# A minibinder around the terminal phenylalanine of acylphosphatase

The chain of this bacterial acylphosphatase ends in a phenylalanine, and the modelled interface with a 93-residue minibinder was arranged around that aromatic ring.

Target sequence: MSPDKVAAHIIISGVVQGVGFRYFVYRKAGEYNLKGYVRNLYNEDVEIEVEGDKGMILDFIKDLKIGPRSAHVTGVNIEWKEFENSYPDFQIKF

Starting binder: SELDEFKKLVKELGMNEKKMKKFMKKVAKEHPETKAIAKDALKDYKGEAKYEKDEAKKREIMAVLLYHAFKQMEKEKGVPFQELVNLMKEVAQ

This is the structural model for those sequences.
């Protein structure tokens, strides 16, 4: 059975900027061997793209819903996408 | 890895928030196109460090944020990664 690799575009809403959320996401992506990026949006949301094993992305999303101590996540929007091997690593974007 | 070597450098230089602020001022002066990236990275560090008491952990967080900022400055603004490293070394003296 082939590994089930996918991608996801994720928007996190809540009190999620200025509270260490991008570093938290970076660390969790590393734990699950996921590639992609995280960045802040002007509207105060956090945007994440990830690609990798679907099971690992699902676990990653569970952690995003919790967030770091200082964050308060109120919404998680997920758009599933085909895996395209678009990212060589996981990056924090500023 | 490149990141691991960068983490060692940040530790050897004794980087802290004061030195990071000095670096950000100098990089913005020499490379104004990088100012937004530098400010955003510093903002993230301040948010991360606010509730962290472990100085070694704060330094590791700083190293990760600086590493990604430098890679972005190189990719998006054309400022060589090694030039940024050299500037950081200069400020840390």
């Amino acid at each position: 059975m082939s590994p089930d690799k996918v991608a996801a575009h994720i928007i996190i809403s809540g009190v999620v900027q200025g509270v260490g959320f991008r570093y938290f996401v970076y660390r969790k992506a590393g734990e699950y061997n996921l590639k992609g990026y995280v960045r802040n949006l002007y509207n105060e949301d956090v945007e994440i793209e990830v690609e990798g094993d679907k099971g690992m992305i699902l676990d990653f999303i569970k952690d995003l819903k919790i967030g770091p101590r200082s964050a308060h996540v109120t919404g998680v929007n997920i758009e599933w996408k085909e895996f395209e091997n678009s990212y060589p690593d996981f990056q924090i974007k500023f | 890895s490149e990141l691991d070597e960068f983490k060692k450098l940040v530790k050897e230089l004794g980087m802290n928030e004061k030195k990071m602020k000095k670096f950000m001022k100098k990089v913005a002066k020499e490379h104004p196109e990088t100012k937004a990236i530098a400010k955003d990275a510093l903002k993230d560090y301040k948010g991360e460090a606010k509730y962290e008491k472990d100085e070694a952990k704060k330094r590791e967080i700083m190293a990760v944020l600086l590493y990604h900022a430098f890679k972005q400055m190189e990719k998006e603004k054309g400022v060589p990664f090694q030039e940024l490293v050299n500037l950081m070394k200069e400020v840390a003296q």

The binder's third and fourth helices both lay against that residue, target Phe94. Helix 3 also paired acidic side chains with target Arg22, while helix 4 rested on target Tyr23 and Tyr26.

All structures and effects on binding described here were computed, not measured. Each mutant carried one change and was compared with the incumbent, the best design up to that point.

## Around target Arg22 and Phe94

D40L, in binder helix 3, was predicted to bind far worse than the starting design. Binder Asp40 had formed a salt bridge with target Arg22 while leaning on target Phe94. Leucine kept the contact with the ring but had no charge to offer the arginine, so the lost ion pair was the likely cost.

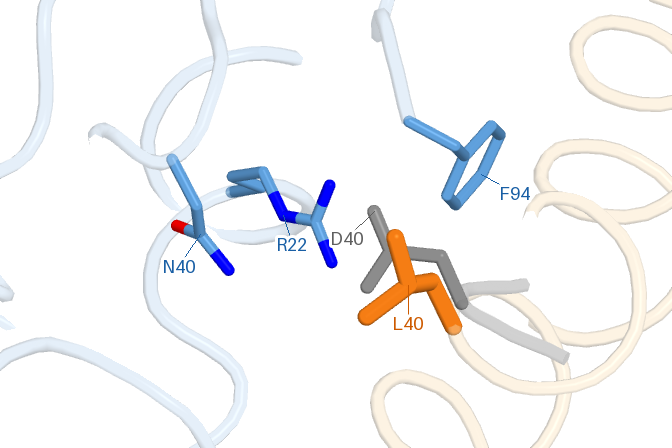
D40L beside target Arg22, Asn40 and Phe94, with the old side chain in gray, the new one in orange and target residues in blue. Each close-up shows one of several predicted models, with close polar atoms joined by dashes; the text follows the consensus of the predictions, so the two can differ.

L65I, in helix 4, left predicted binding about the same. Both isomers touched target Phe94. Elsewhere, binder Tyr51 gained a contact with target Arg69, and binder Ile37 lost touch with the terminal ring. Moving the side chain's branch point seemed tolerable, but the incumbent kept its leucine.

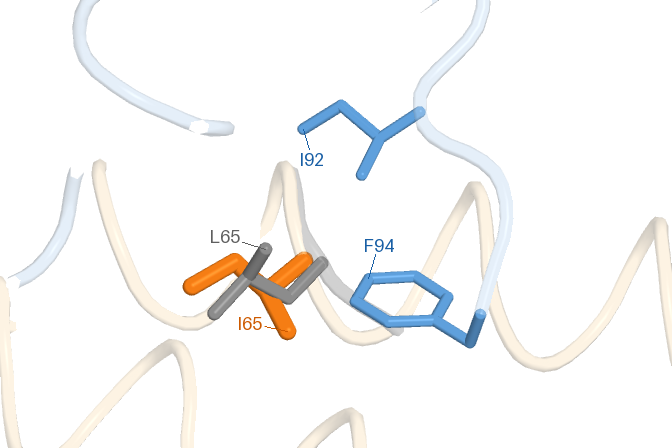
L65I with target Ile92 and Phe94.

The helix 3 mutant A41V also ranked level with the incumbent. Valine met target Phe94 as alanine had, while binder Ile37 again lost its contact there. The extra bulk may simply have traded one hydrophobic contact for another, and it was not carried forward.

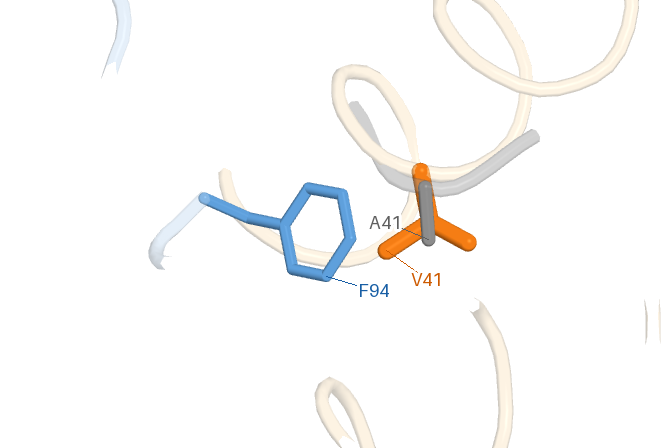
A41V next to target Phe94.

## The target's tyrosines and an outlying binder loop

V64A reduced predicted binding. Binder Val64, in helix 4, sat against Tyr23 and Tyr26 on the target's helix. Alanine still reached both, but a lone methyl group probably covered less of their broad aromatic surfaces.

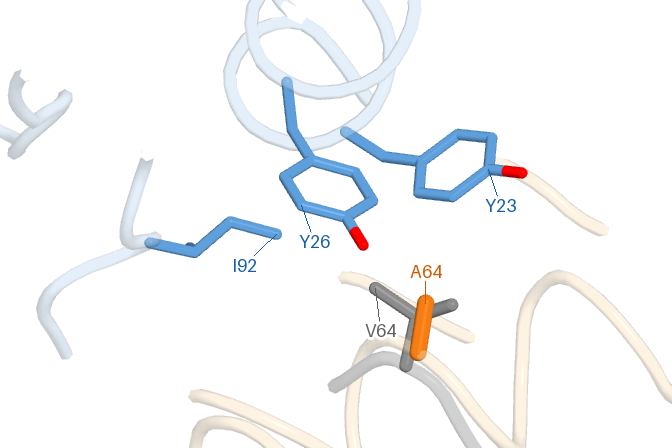
V64A among target Tyr23, Tyr26 and Ile92.

With M15F, predicted binding was essentially unchanged. Neither methionine nor phenylalanine made lasting contact with the target from this binder loop. Binder Asp40 did gain a backbone hydrogen bond to target Arg22, and binder Lys43 a contact with target Gly18, but these distant shifts did not displace the incumbent.

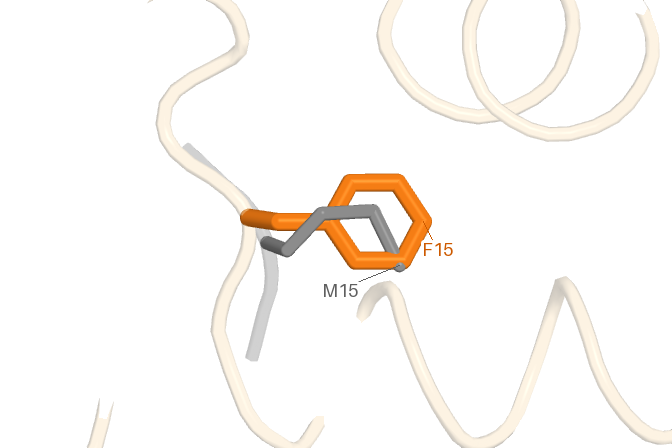
M15F, with no target residue near enough to be drawn.

I61L, in helix 4, was predicted to bind about as well as the incumbent and was set aside. Leucine lay against target Tyr23 just as isoleucine had, and its matching size and hydrophobicity presumably offered the ring nothing new.

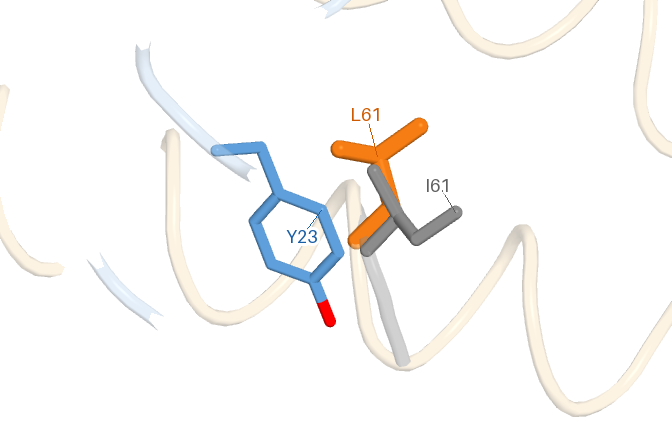
I61L alongside target Tyr23.

V64Y ranked far lower. The new tyrosine still touched target Tyr23 and Tyr26, and binder Tyr51 picked up target Arg69, so no missing contact explained the drop. A plausible reading was that a large, rigid ring fitted poorly in a space that accommodated valine.

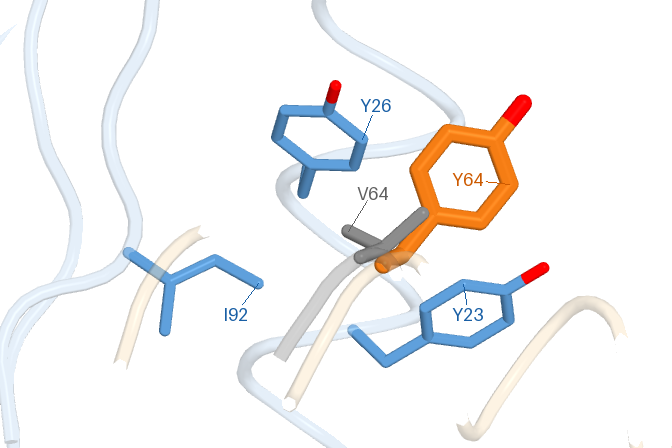
V64Y with target Tyr23, Tyr26 and Ile92.

V64I made no appreciable difference to predicted binding, and valine stayed. Isoleucine preserved the contacts with both target tyrosines. Together with the alanine and tyrosine mutants, this suggested that the position suited a medium-sized, branched hydrophobic side chain.

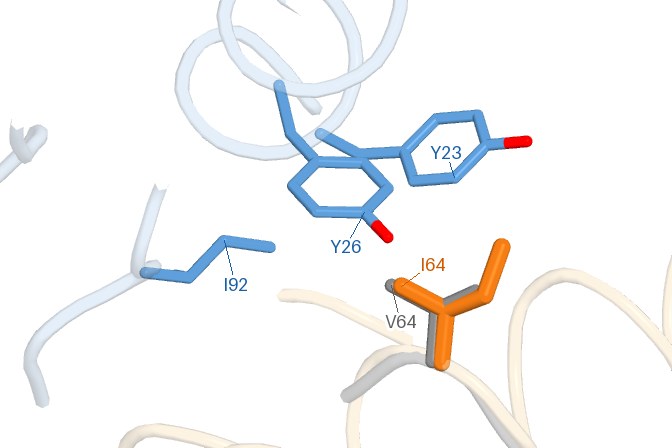
V64I facing target Tyr23, Tyr26 and Ile92.

I61M was predicted to bind more tightly and became the incumbent. The partner was still target Tyr23, and the only other difference was that binder Asp44 no longer touched target Phe94, so the contacts did not explain the gain. Methionine, being longer and unbranched, may have settled against the tyrosine in a way that neither isoleucine nor leucine could.

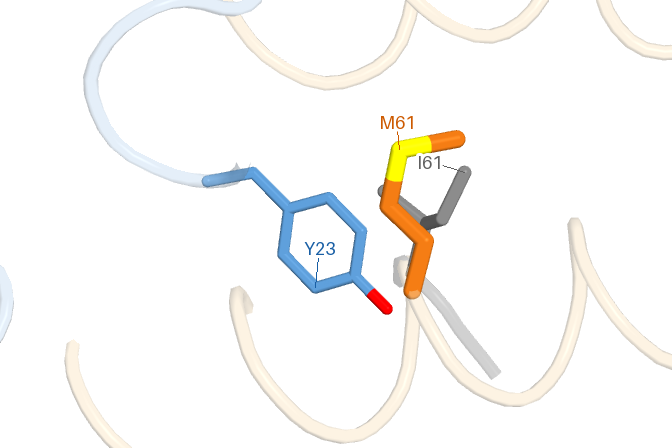
I61M beside target Tyr23.

## Binder helices 2 and 3

I37F, made with Met61 in place, was predicted to bind more weakly. Both the old and new helix 3 side chains touched target Phe94, and binder Gln72 added a contact with target Lys93. Pairing aromatic rings can be favorable, but here the larger residue may have crowded a ring that was already well surrounded.

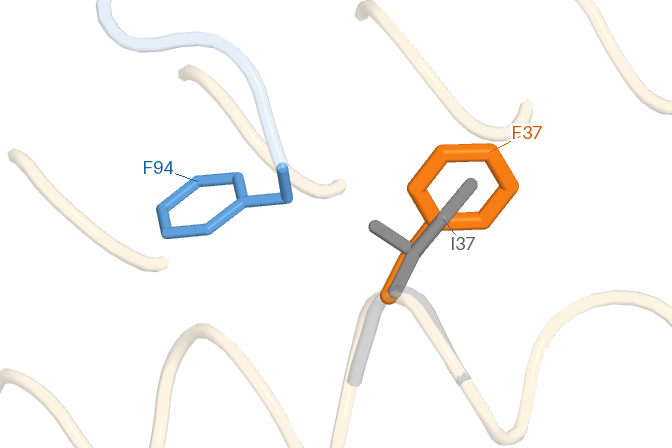
I37F next to target Phe94.

D44E improved predicted binding and was carried forward with I61M. Binder Asp44, in helix 3, had lain against target Arg22 and formed a salt bridge with it. Glutamate kept both interactions, reached target Gly20, and hydrogen-bonded to the backbone of target Phe21, Arg22 and Tyr23.

Those residues begin a target helix. The first turn of a helix has backbone NH groups without partners inside the helix, which makes it a natural site for a carboxylate. One extra methylene apparently brought the binder's acid within range.

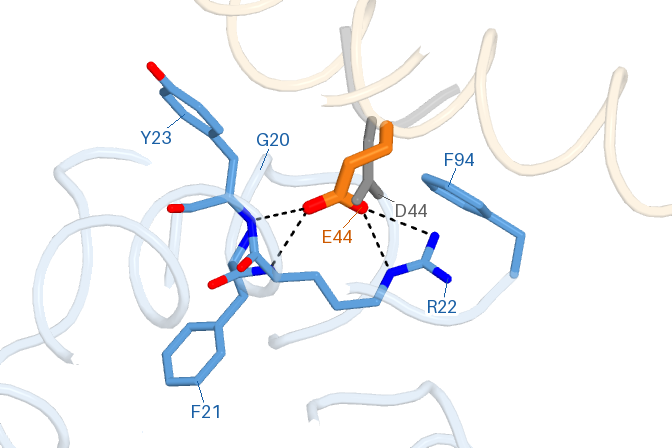
D44E with target Gly20, Phe21, Arg22, Tyr23 and Phe94.

F23L ranked about even with the new incumbent and was not kept. Binder Phe23 sat in helix 2 with no persistent target contact, and leucine made none either, consistent with a position outside the interface.

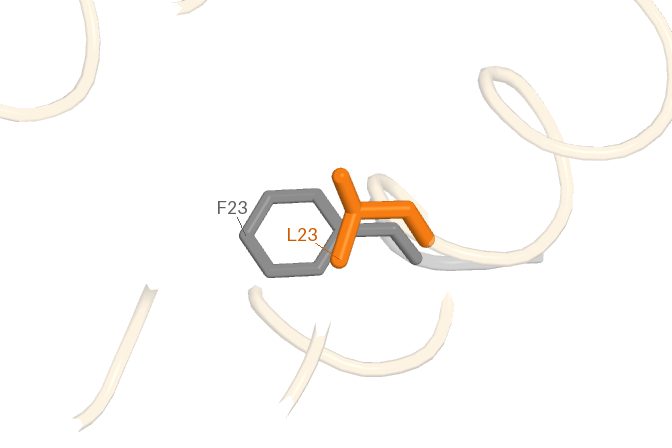
F23L in the binder, with no target residue close enough to show.

E44I was predicted to bind worse. Isoleucine touched target Arg22 and Phe94 but could form neither the salt bridge nor the backbone hydrogen bonds. The surroundings shifted too: binder Glu48 engaged target Gly20 and binder His68 reached target Phe94, while binder Tyr51 and Leu65 lost target Ser70 and Tyr23, respectively. The new contacts seemed a poor replacement for the carboxylate.

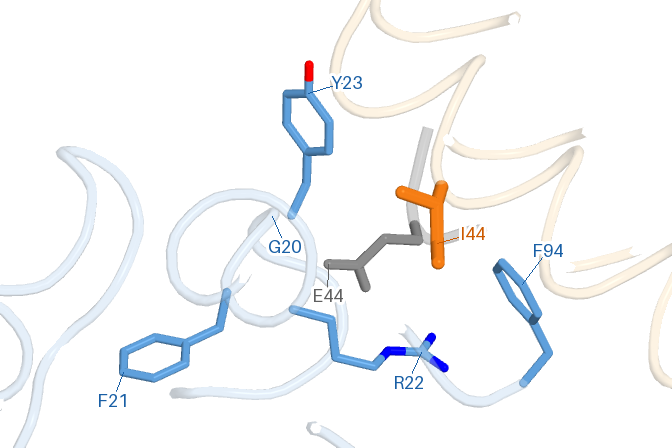
E44I near target Gly20, Phe21, Arg22, Tyr23 and Phe94.

E48A ranked higher, joining I61M and D44E in the incumbent. Binder Glu48, a turn along helix 3 from Glu44, had by then only grazed target Val19, Gly20 and Pro68. Alanine rested against target Tyr23, and binder Tyr51 moved from target Ser70 to Arg69. A charged group is costly to shield from water without a good partner, so removing this one may have helped, perhaps also by easing repulsion with binder Glu44.

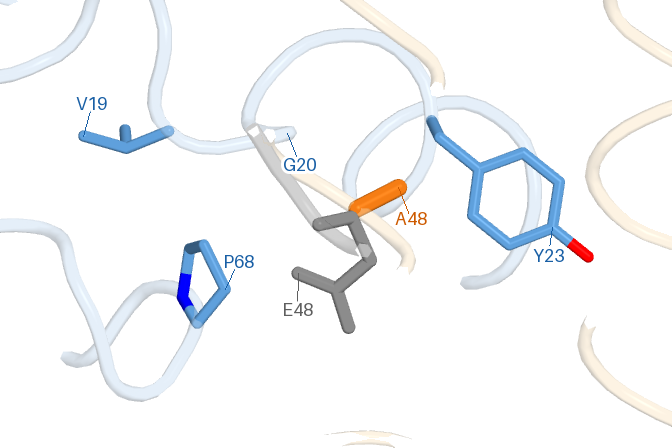
E48A amid target Val19, Gly20, Tyr23 and Pro68.

## Between the target's helix and its terminal ring

L65F reduced predicted binding. In the incumbent, binder Leu65 spanned target Tyr23 and Phe94. Phenylalanine kept both and added target Ile92, but binder Ala48 lost its contact with the tyrosine. Since isoleucine had been tolerated earlier, the ring's bulk may have disturbed the neighboring packing.

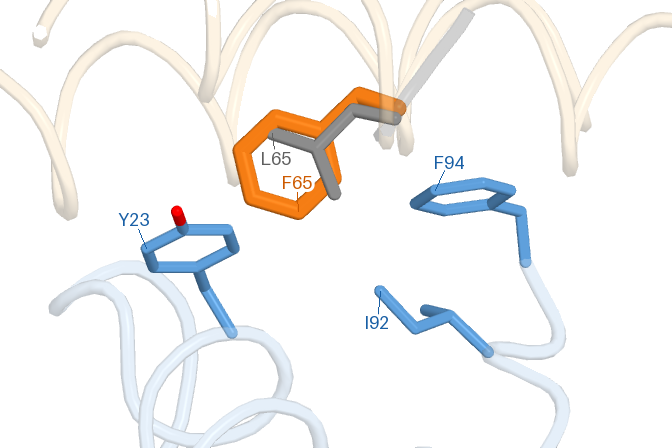
L65F with target Tyr23, Ile92 and Phe94.

The E44H mutant was predicted to bind more weakly. Histidine stayed against target Gly20 and Arg22 and kept a hydrogen bond to the backbone of target Tyr23, but the other backbone bonds and the salt bridge disappeared. Binder Lys43 also let go of target Gly18, and binder Ala48 of target Tyr23. Of the residues tried here, only glutamate appeared to combine the necessary charge and reach.

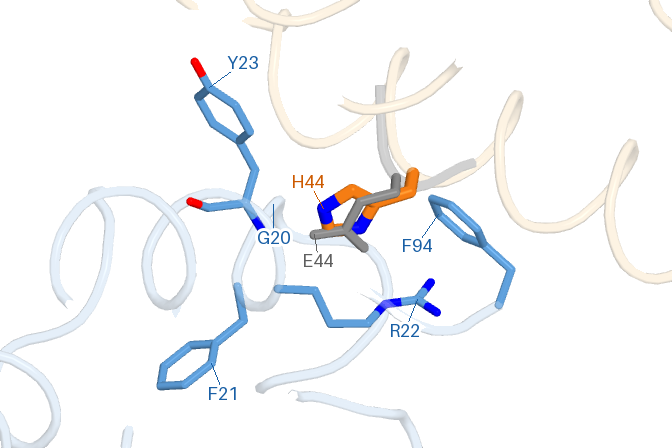
E44H beside target Gly20, Phe21, Arg22, Tyr23 and Phe94.

## The target's loops and C-terminal strand

K43E left predicted binding much as it was. Binder Lys43, in helix 3, had touched Gly18 in a target loop, whereas glutamate found no stable partner. Neither that contact nor the sign of the charge seemed to matter much, and lysine remained.

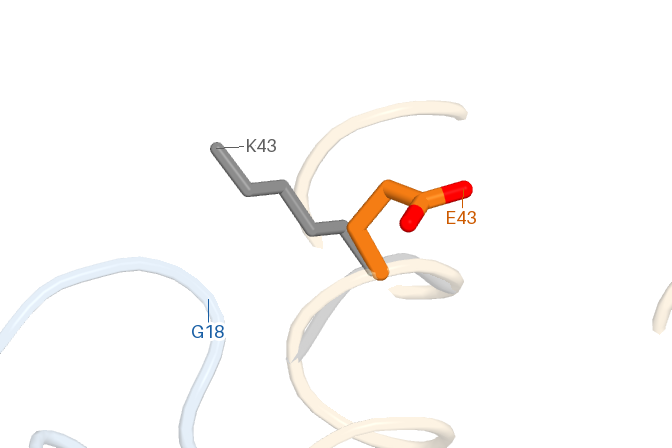
K43E near target Gly18.

H68S, in helix 4, ranked alongside the incumbent without replacing it. Binder His68 had contacted target Tyr26, Gln91 and Ile92 and hydrogen-bonded to the backbone of target Phe90. Serine gave all of that up and touched only target Phe94. The contacts did not explain why this cost so little, a reminder that a well-connected residue need not be essential.

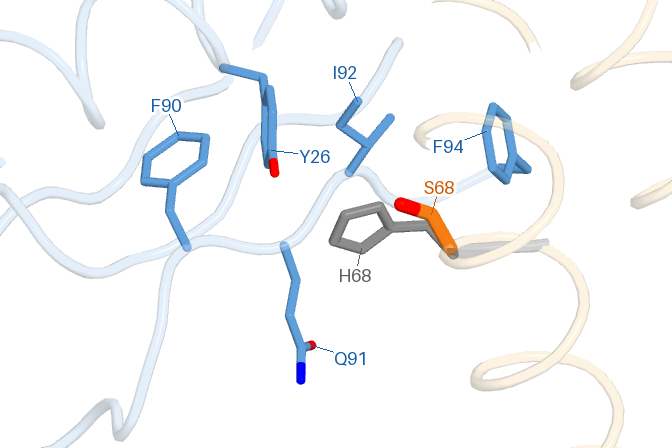
H68S with target Tyr26, Phe90, Gln91, Ile92 and Phe94.

Y51H was predicted to bind about equally well, so tyrosine was retained. From its binder loop, histidine kept the contact with target Arg69 and added a hydrogen bond to target Ser70. Such a bond may gain little when water can satisfy the same groups.

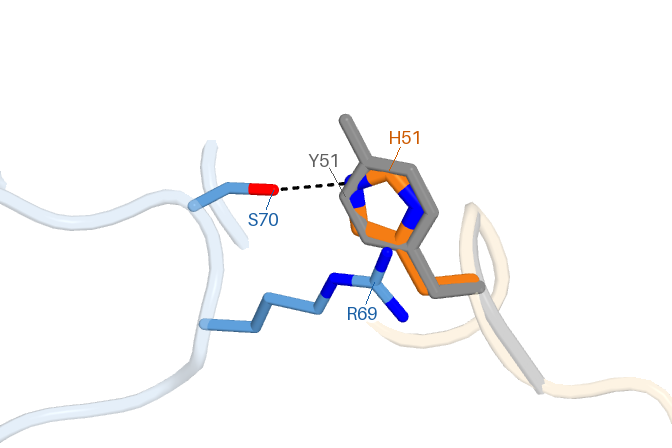
Y51H next to target Arg69 and Ser70.

## The interface as a whole

The best design was I61M/D44E/E48A, which was predicted to bind far better than the start and had a confidently modelled interface.

Final binder: SELDEFKKLVKELGMNEKKMKKFMKKVAKEHPETKAIAKDALKEYKGAAKYEKDEAKKREMMAVLLYHAFKQMEKEKGVPFQELVNLMKEVAQ

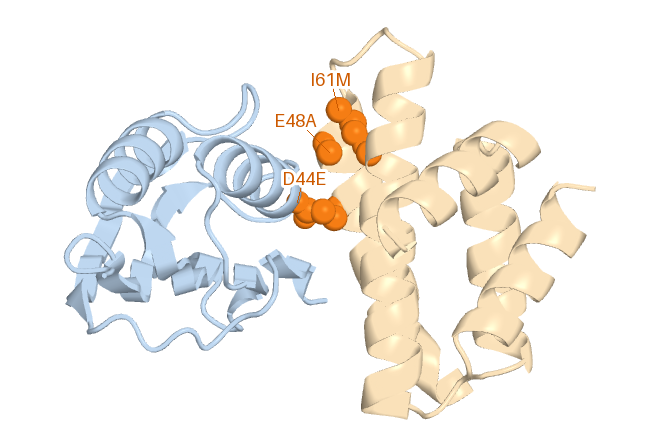
The final complex, with the target in pale blue, the binder in pale orange and the side chains that differ from the start as orange spheres.

The predictions favored a pair of binder acids facing target Arg22. Asp40 supplied a salt bridge, and Glu44 combined another with hydrogen bonds to the start of the target's helix. Nearby, at binder position 48, alanine was preferred to a further glutamate.

Against the target's aromatic rings, the predictions favored nonaromatic, hydrophobic binder residues: flexible methionine at 61, valine or isoleucine at 64, leucine or isoleucine at 65, and isoleucine at 37. Binder positions 41, 43, 51 and 68 each tolerated the one alternative tried. The changes to avoid, by these predictions, were removing the charge at 40 or 44, shrinking 64 to alanine, and placing an aromatic ring at 37, 64 or 65.